# Side-chain edits in a minibinder against a molybdopterin synthase subunit

The target was the molybdopterin synthase sulfur carrier subunit from *Actinopolyspora*, with the sequence: MEPERNVPTSRPEHAGGAATDSPERAPSGGVRVLVRYFAGARAAAGTAEENVEVTPAEADSGVTVSDVLRQVLAAHDARLGRVVAACSFLVDGVAVRDESTPVSDGSEVDVLPPFAGG

The starting binder, 65 residues long, was: NSFASAEEANEEYRELIKLLIRVMEKLMEALRKMMKQGTSPEEIMNVIKMWLKVIFDIRKQLAAI

In silico complex, binder last:
Amino acid sequence: MEPERNVPTSRPEHAGGAATDSPERAPSGGVRVLVRYFAGARAAAGTAEENVEVTPAEADSGVTVSDVLRQVLAAHDARLGRVVAACSFLVDGVAVRDESTPVSDGSEVDVLPPFAGG
Amino acid sequence: NSFASAEEANEEYRELIKLLIRVMEKLMEALRKMMKQGTSPEEIMNVIKMWLKVIFDIRKQLAAI
Repeated sequence: MEPERNVPTSRPEHAGGAATDSPERAPSGGVRVLVRYFAGARAAAGTAEENVEVTPAEADSGVTVSDVLRQVLAAHDARLGRVVAACSFLVDGVAVRDESTPVSDGSEVDVLPPFAGG
Repeated sequence: NSFASAEEANEEYRELIKLLIRVMEKLMEALRKMMKQGTSPEEIMNVIKMWLKVIFDIRKQLAAI
């Protein structure tokens, strides 16, 4: 059986590895997104940031914020899901009106919970 | 909302400052684009309100660090 065929497109892969090369990822409709978490979202995610490989729900439809969130939540438990439900999102600094907002390869998605003071 | 170390708090502070600056720049671009496109004043106001909520949340989080 062949080893994993290059990179799982729907799996988080953040083993600290390393930026050892230009990846040989197959070109696909997918994108690589840096997701950053702030405040309570950072605590719930267990990390300040992670790179996420995201494929669109349908071929040629493009990747949206909804697709990014689906991938993130599949890699985390329900705690992050509850926090994310209350969050605002930004794509490359642009406030997201709805989750159908497109996301490009190399974009940053920021997860910003409402301020709830401690 | 607490941080495990001072270094983590400093890093989040820096990232929030960078994000705030970027958000303000993008808001200016969005306003310019909407005005050029003839977007209705009502829709422009709705967009501004949404962005101001984001900016307010960032500023409050910065103040809490």

The target site comprised strand residues including R36, F38, L90, E108, D110 and L112, the helical R42, and loop residues at 39, 92–97 and 113–116. Two binder helices lay across it. All structures and binding outcomes were computed, and none was measured. Each design was made from, and compared with, the best so far, termed the parent.

## Design 1: F3Y

The first edit was F3Y, and predicted binding improved. In the binder's N-terminal loop, F3 had rested against target R42, whereas tyrosine only grazed it. The contacts did not explain the gain. This design became the parent.

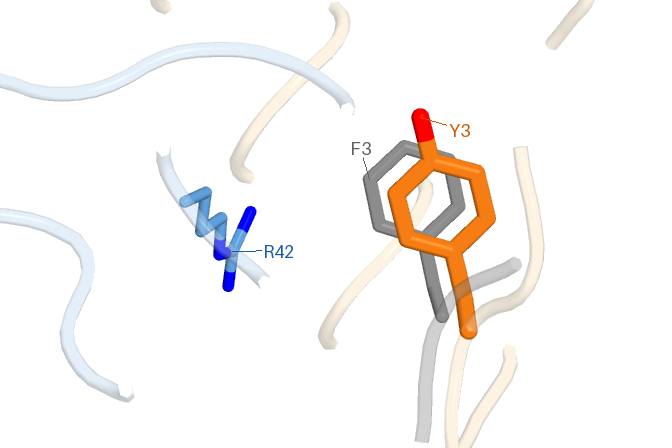
F3Y beside target R42, with the old side chain in gray, the new one in orange and target residues in blue. Each close-up shows one of several predicted models, with close polar atoms joined by dashes; the description keeps to bonds found in a majority of the models.

## Design 2: V23F

With V23F, predicted affinity was severely compromised. V23, in helix 1, had packed against target L90 and G93, and the variant had no reliable docked arrangement. A rigid aromatic ring was probably too bulky so close to the target backbone. The edit was discarded.

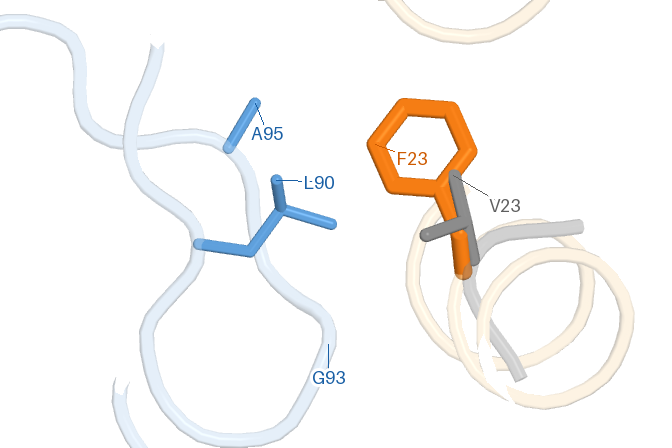
V23F with target L90, G93 and A95.

## Design 3: V47D and K60I

V47D with K60I was roughly neutral for predicted binding. In helix 2, D47 formed a salt bridge with target R97, which valine had hardly reached, and I60 lay against target F115 as lysine had. F115 also gained contact with binder F56 and lost it with binder A64. These changes brought no net benefit, and the parent stood.

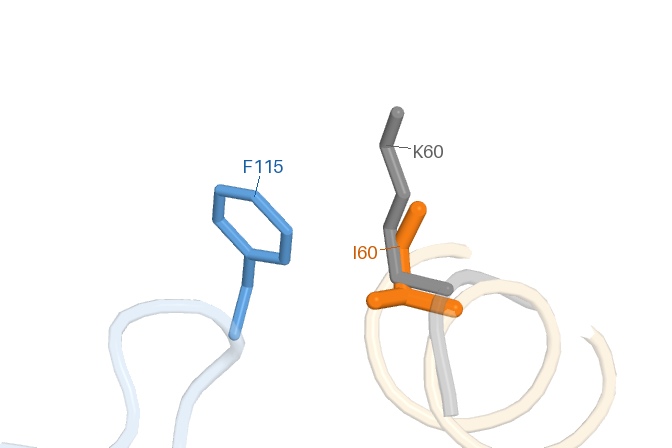
K60I beside target F115.

## Design 4: E15F and K53W

E15F and K53W together gave a much looser predicted binder than the parent. E15, in helix 1, had formed a salt bridge with target R36, while K53, in helix 2, had brushed target P114. The variant could not be placed with confidence. Either aromatic side chain may have crowded the interface, and neither was kept.

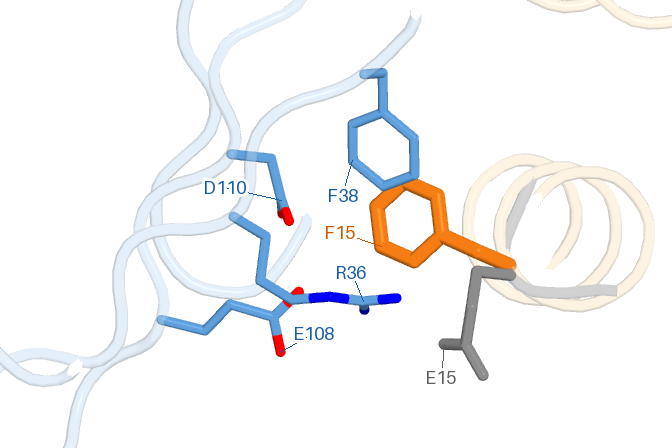
E15F near target R36, F38, E108 and D110, with the variant laid onto the parent's pose.

## Design 5: E15T and M50L

According to the prediction, the variant with E15T and M50L bound better than the parent. T15 gave up the salt bridge with target R36 and packed against target F38. In helix 2, L50 kept methionine's contacts with target A95 and R97 and added V96. Both edits plausibly improved nonpolar packing, although their contributions could not be separated. Both were carried forward.

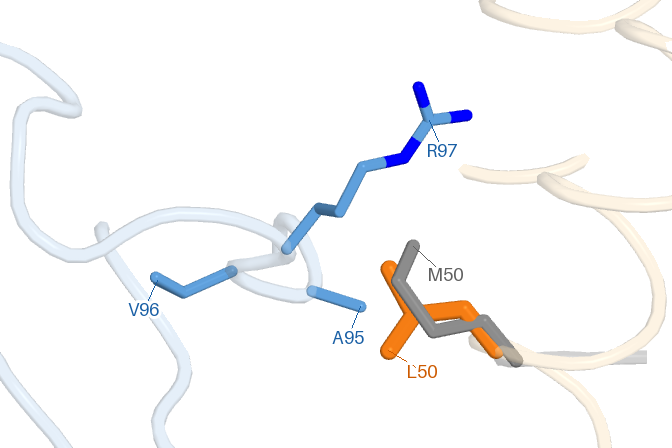
M50L against target A95, V96 and R97.

## Design 6: L50E

Once L50E was introduced, the modelled interaction weakened sharply. Leucine's packing against target A95, V96 and R97 gave way to an uncertain pose. Despite the nearby arginine, this position appeared to need a nonpolar side chain, probably because a partly buried carboxylate is costly to strip of water. Leucine was retained.

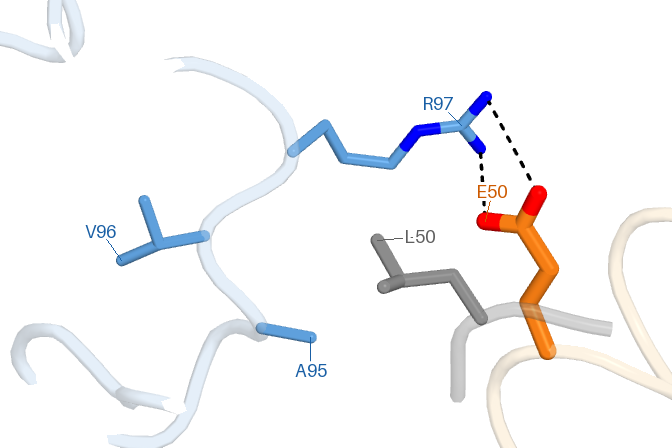
L50E with target A95, V96 and R97.

## Design 7: V23M and K60R

The next edits were V23M and K60R, and predicted binding held about level. M23 met target L90 and G93 as valine had, and R60 preserved the contact with target F115. Flexible methionine could apparently adapt to a space that phenylalanine could not. The parent was unchanged.

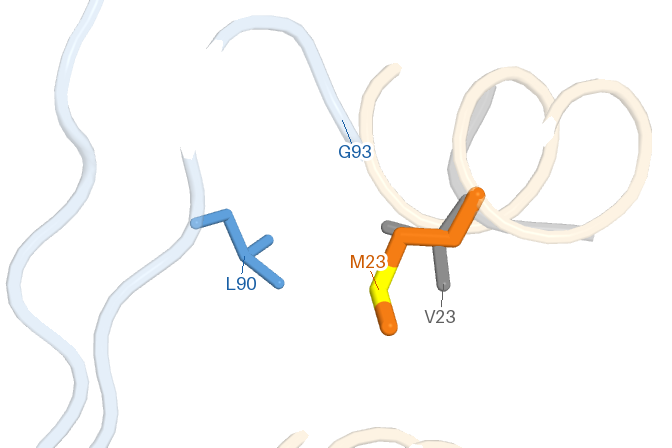
V23M against target L90 and G93.

## Design 8: L19I and K53R

For L19I with K53R, predicted affinity was essentially unaltered. In helix 1, I19 kept leucine's contacts with target F38 and D110 but exchanged L90 for R36. K53 had only skimmed target S88 and P114, and R53 made no lasting contact. Both edits conserved side-chain character, which may explain the tolerance. Neither was adopted.

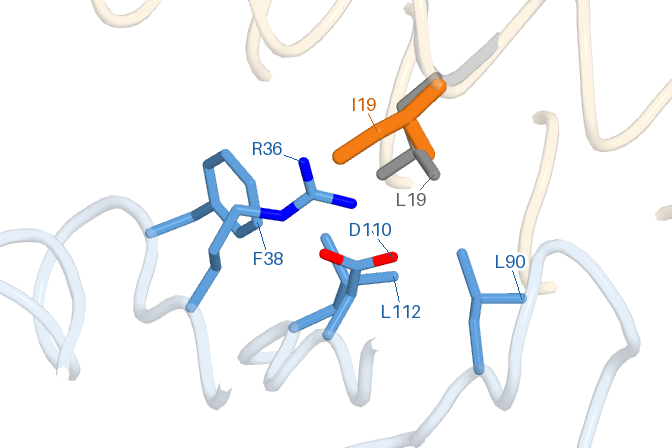
L19I among target R36, F38, L90, D110 and L112.

## Design 9: R22L and V23I

R22L with V23I was strongly unfavorable for predicted binding, and no dependable pose emerged. In helix 1, R22 had lain along target D92 and G93 and formed salt bridges with D92 and E108, which leucine cannot do. That loss was a likely cause, although isoleucine might also have fitted poorly at target L90 and G93. The pair was rejected.

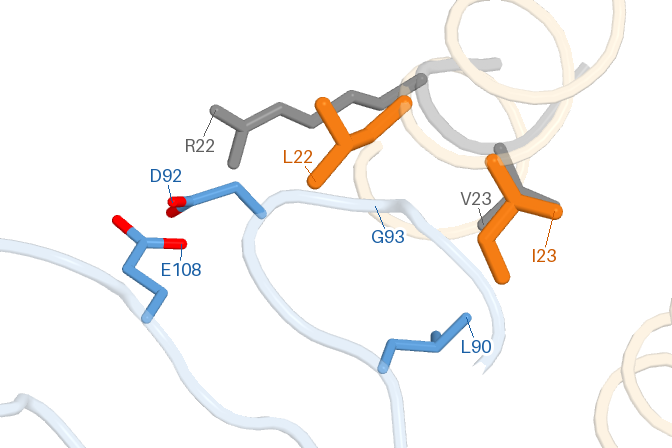
R22L and V23I near target L90, D92, G93 and E108, with the variant laid onto the parent's pose.

## Design 10: K26Q and D57Y

K26Q and D57Y yielded a far looser predicted binder, whose placement was uncertain. K26, in helix 1, had covered target G93 and V94. D57, in helix 2, had touched target P114 and hydrogen-bonded to the F115 backbone. Tyrosine may have been too large there, but the lysine's loss could also have mattered. The parent stood.

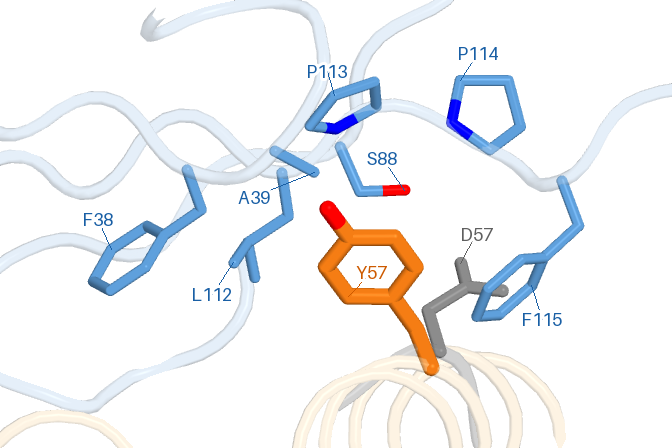
D57Y with target F38, A39, S88 and L112 through F115.

## Design 11: E12H and V23K

The variant with E12H and V23K was predicted to bind much worse than the parent, and in a different pose. In helix 1, E12 had packed on target F38, hydrogen-bonded to the A39 backbone and formed a salt bridge with R42. Histidine kept none of these. K23 left target L90 and G93 to pair with E108 and D110, close to the like charge of R36. The new salt bridges apparently could not replace the original contacts, and both edits were dropped.

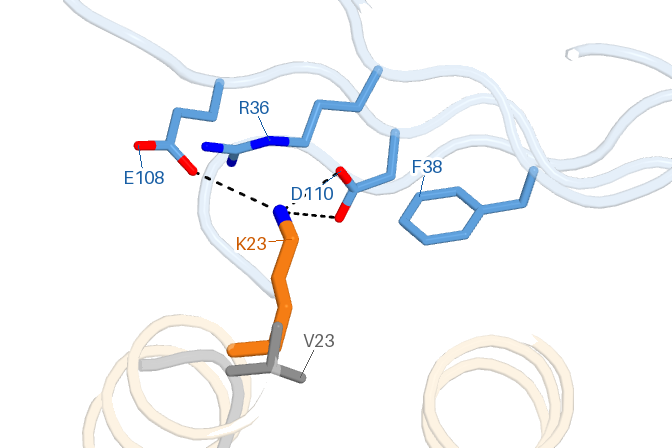
V23K near target R36, F38, E108 and D110, with the old binder laid onto the new pose.

## Design 12: A30L and D57I

Once A30L and D57I were introduced, the modelled interaction strengthened. I57 stayed against target P114 but lost the hydrogen bond to the F115 backbone. A compact nonpolar side chain may have suited the proline ring better than a charge did. Position 30, in helix 1, made no steady target contact before or after, but leucine could have stabilized the binder itself, so the credit remained unassigned. This design became the parent.

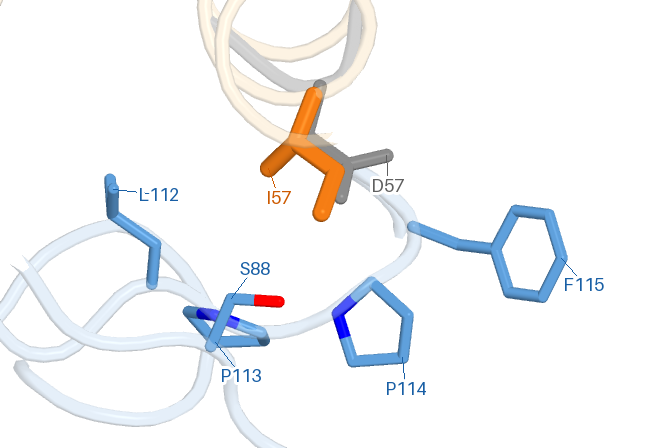
D57I with target S88 and L112 through F115.

## Design 13: Q61E and A64P

Q61E and A64P were made near the end of helix 2, and predicted binding worsened greatly. Q61 had packed on target A39 and hydrogen-bonded to the P113 backbone. E61, lacking an amide donor, only grazed target A39 and F115. P64 lost alanine's faint contact with target A116 and may have distorted the helix. Binder R22 gained a hydrogen bond to the target D92 backbone, evidently too little to compensate. Neither edit was kept.

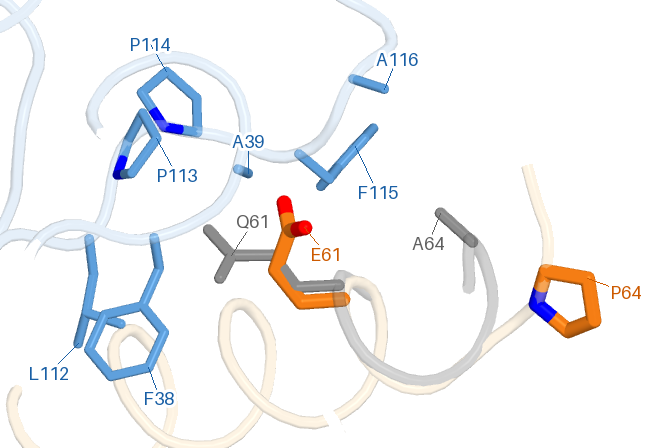
Q61E and A64P with target F38, A39 and L112 through A116.

## Design 14: L19Y and R22K

For L19Y with R22K, predicted affinity fell steeply, and the docking was unreliable. L19 had fitted against target F38, L90 and D110, where tyrosine may have lacked room. Lysine kept the charge of R22 but perhaps not its reach to target E108. The parent was retained.

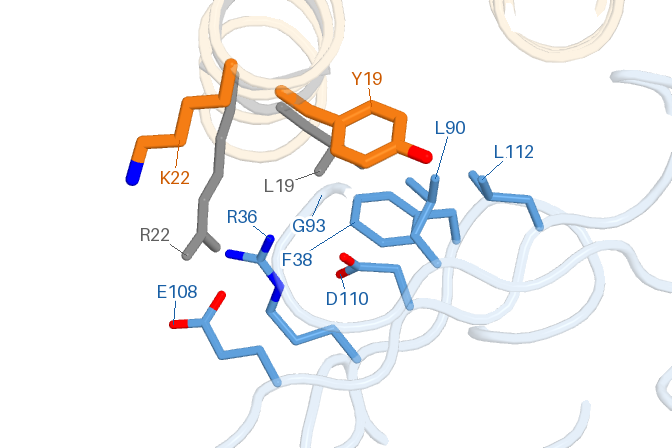
L19Y and R22K near target R36, F38, L90, E108 and D110, with the variant laid onto the parent's pose.

## Design 15: E12R and V54I

E12R with V54I was highly unfavorable for predicted binding and left no credible pose. Arginine replaced the acidic partner of target R42 with a like charge, a plausible source of repulsion. V54, in helix 2, had packed on target L90, and isoleucine's extra carbon may have added crowding. The pair was discarded.

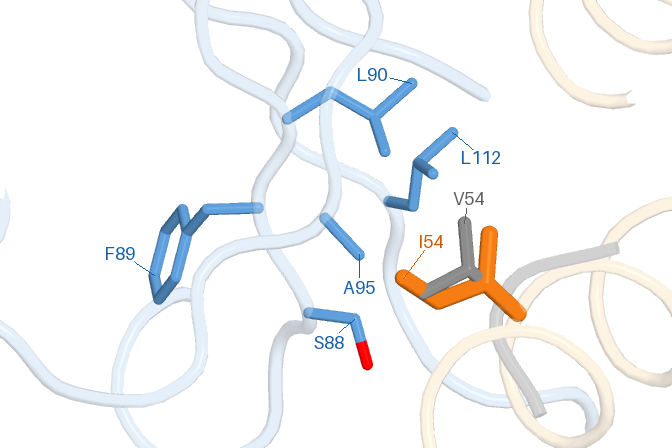
V54I with target S88, F89, L90, A95 and L112.

## Design 16: R22K and Q61L

R22K and Q61L produced a much looser predicted binder than the parent, without a trustworthy pose. Leucine could not supply glutamine's hydrogen bond to the target P113 backbone, and lysine again altered the partner of target E108. Either edit could have been responsible, and neither was carried forward.

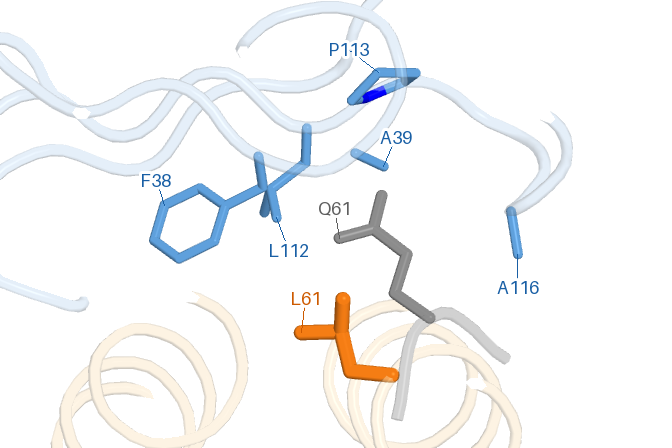
Q61L near target F38, A39, L112, P113 and A116, with the variant laid onto the parent's pose.

## Design 17: I57M

According to the prediction, the I57M variant bound worse than the parent. Methionine reached target S88, L112 and P113 in addition to P114, so broader contact did not bring a better outcome. The cost of ordering a longer, flexible side chain was a possible reason. Isoleucine was retained.

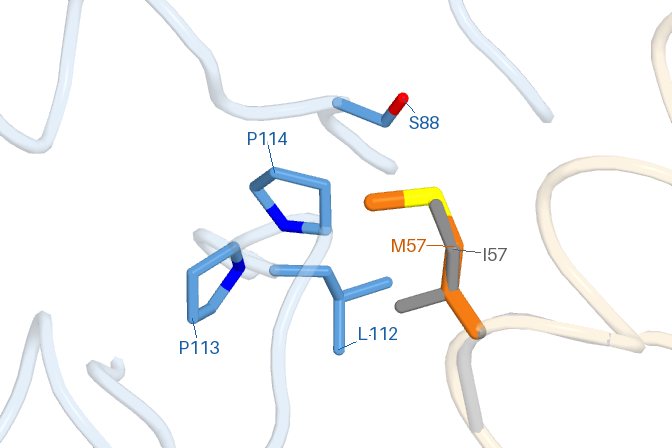
I57M with target S88, L112, P113 and P114.

## The final design and the target's preferences

The best overall was design 12, which carried F3Y, E15T, A30L, M50L and D57I. It was predicted to bind far better than the starting binder, with a confidently modelled interface.

Its sequence was: NSYASAEEANEEYRTLIKLLIRVMEKLMELLRKMMKQGTSPEEIMNVIKLWLKVIFIIRKQLAAI

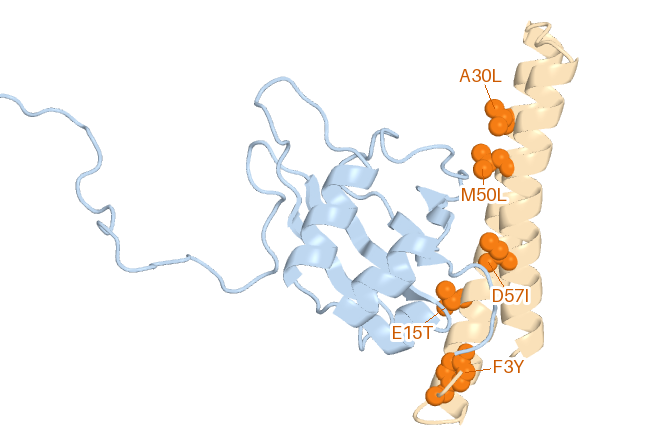
The final complex, with the target in pale blue, the binder in pale orange and side chains that differ from the start as orange spheres.

The predictions favored a largely nonpolar interface of modestly sized side chains. Binder T15, L16 and L19 covered target F38, while L19, V23 and V54 met L90. Binder L50 and W51 lay on the target loop around A95, and I57 and I58 met P114 and L112, respectively.

Around this core, the favored designs kept acidic binder E8 and E12 at target R42, with Y3 alongside, R22 at target E108, and the Q61 amide at the target P113 backbone. Every change at binder positions 12, 22 or 61 accompanied a large predicted loss, though always with a second edit. Positions 47 and 60 appeared more permissive.

The predictions argued against phenylalanine at binder position 23, glutamate at 50 and methionine at 57. Paired edits also cast doubt on aromatic residues at 15, 19, 53 and 57, lysine at 23 and proline at 64. Overall, they favored close nonpolar fit and preserved polar anchors over added bulk or extra salt bridges.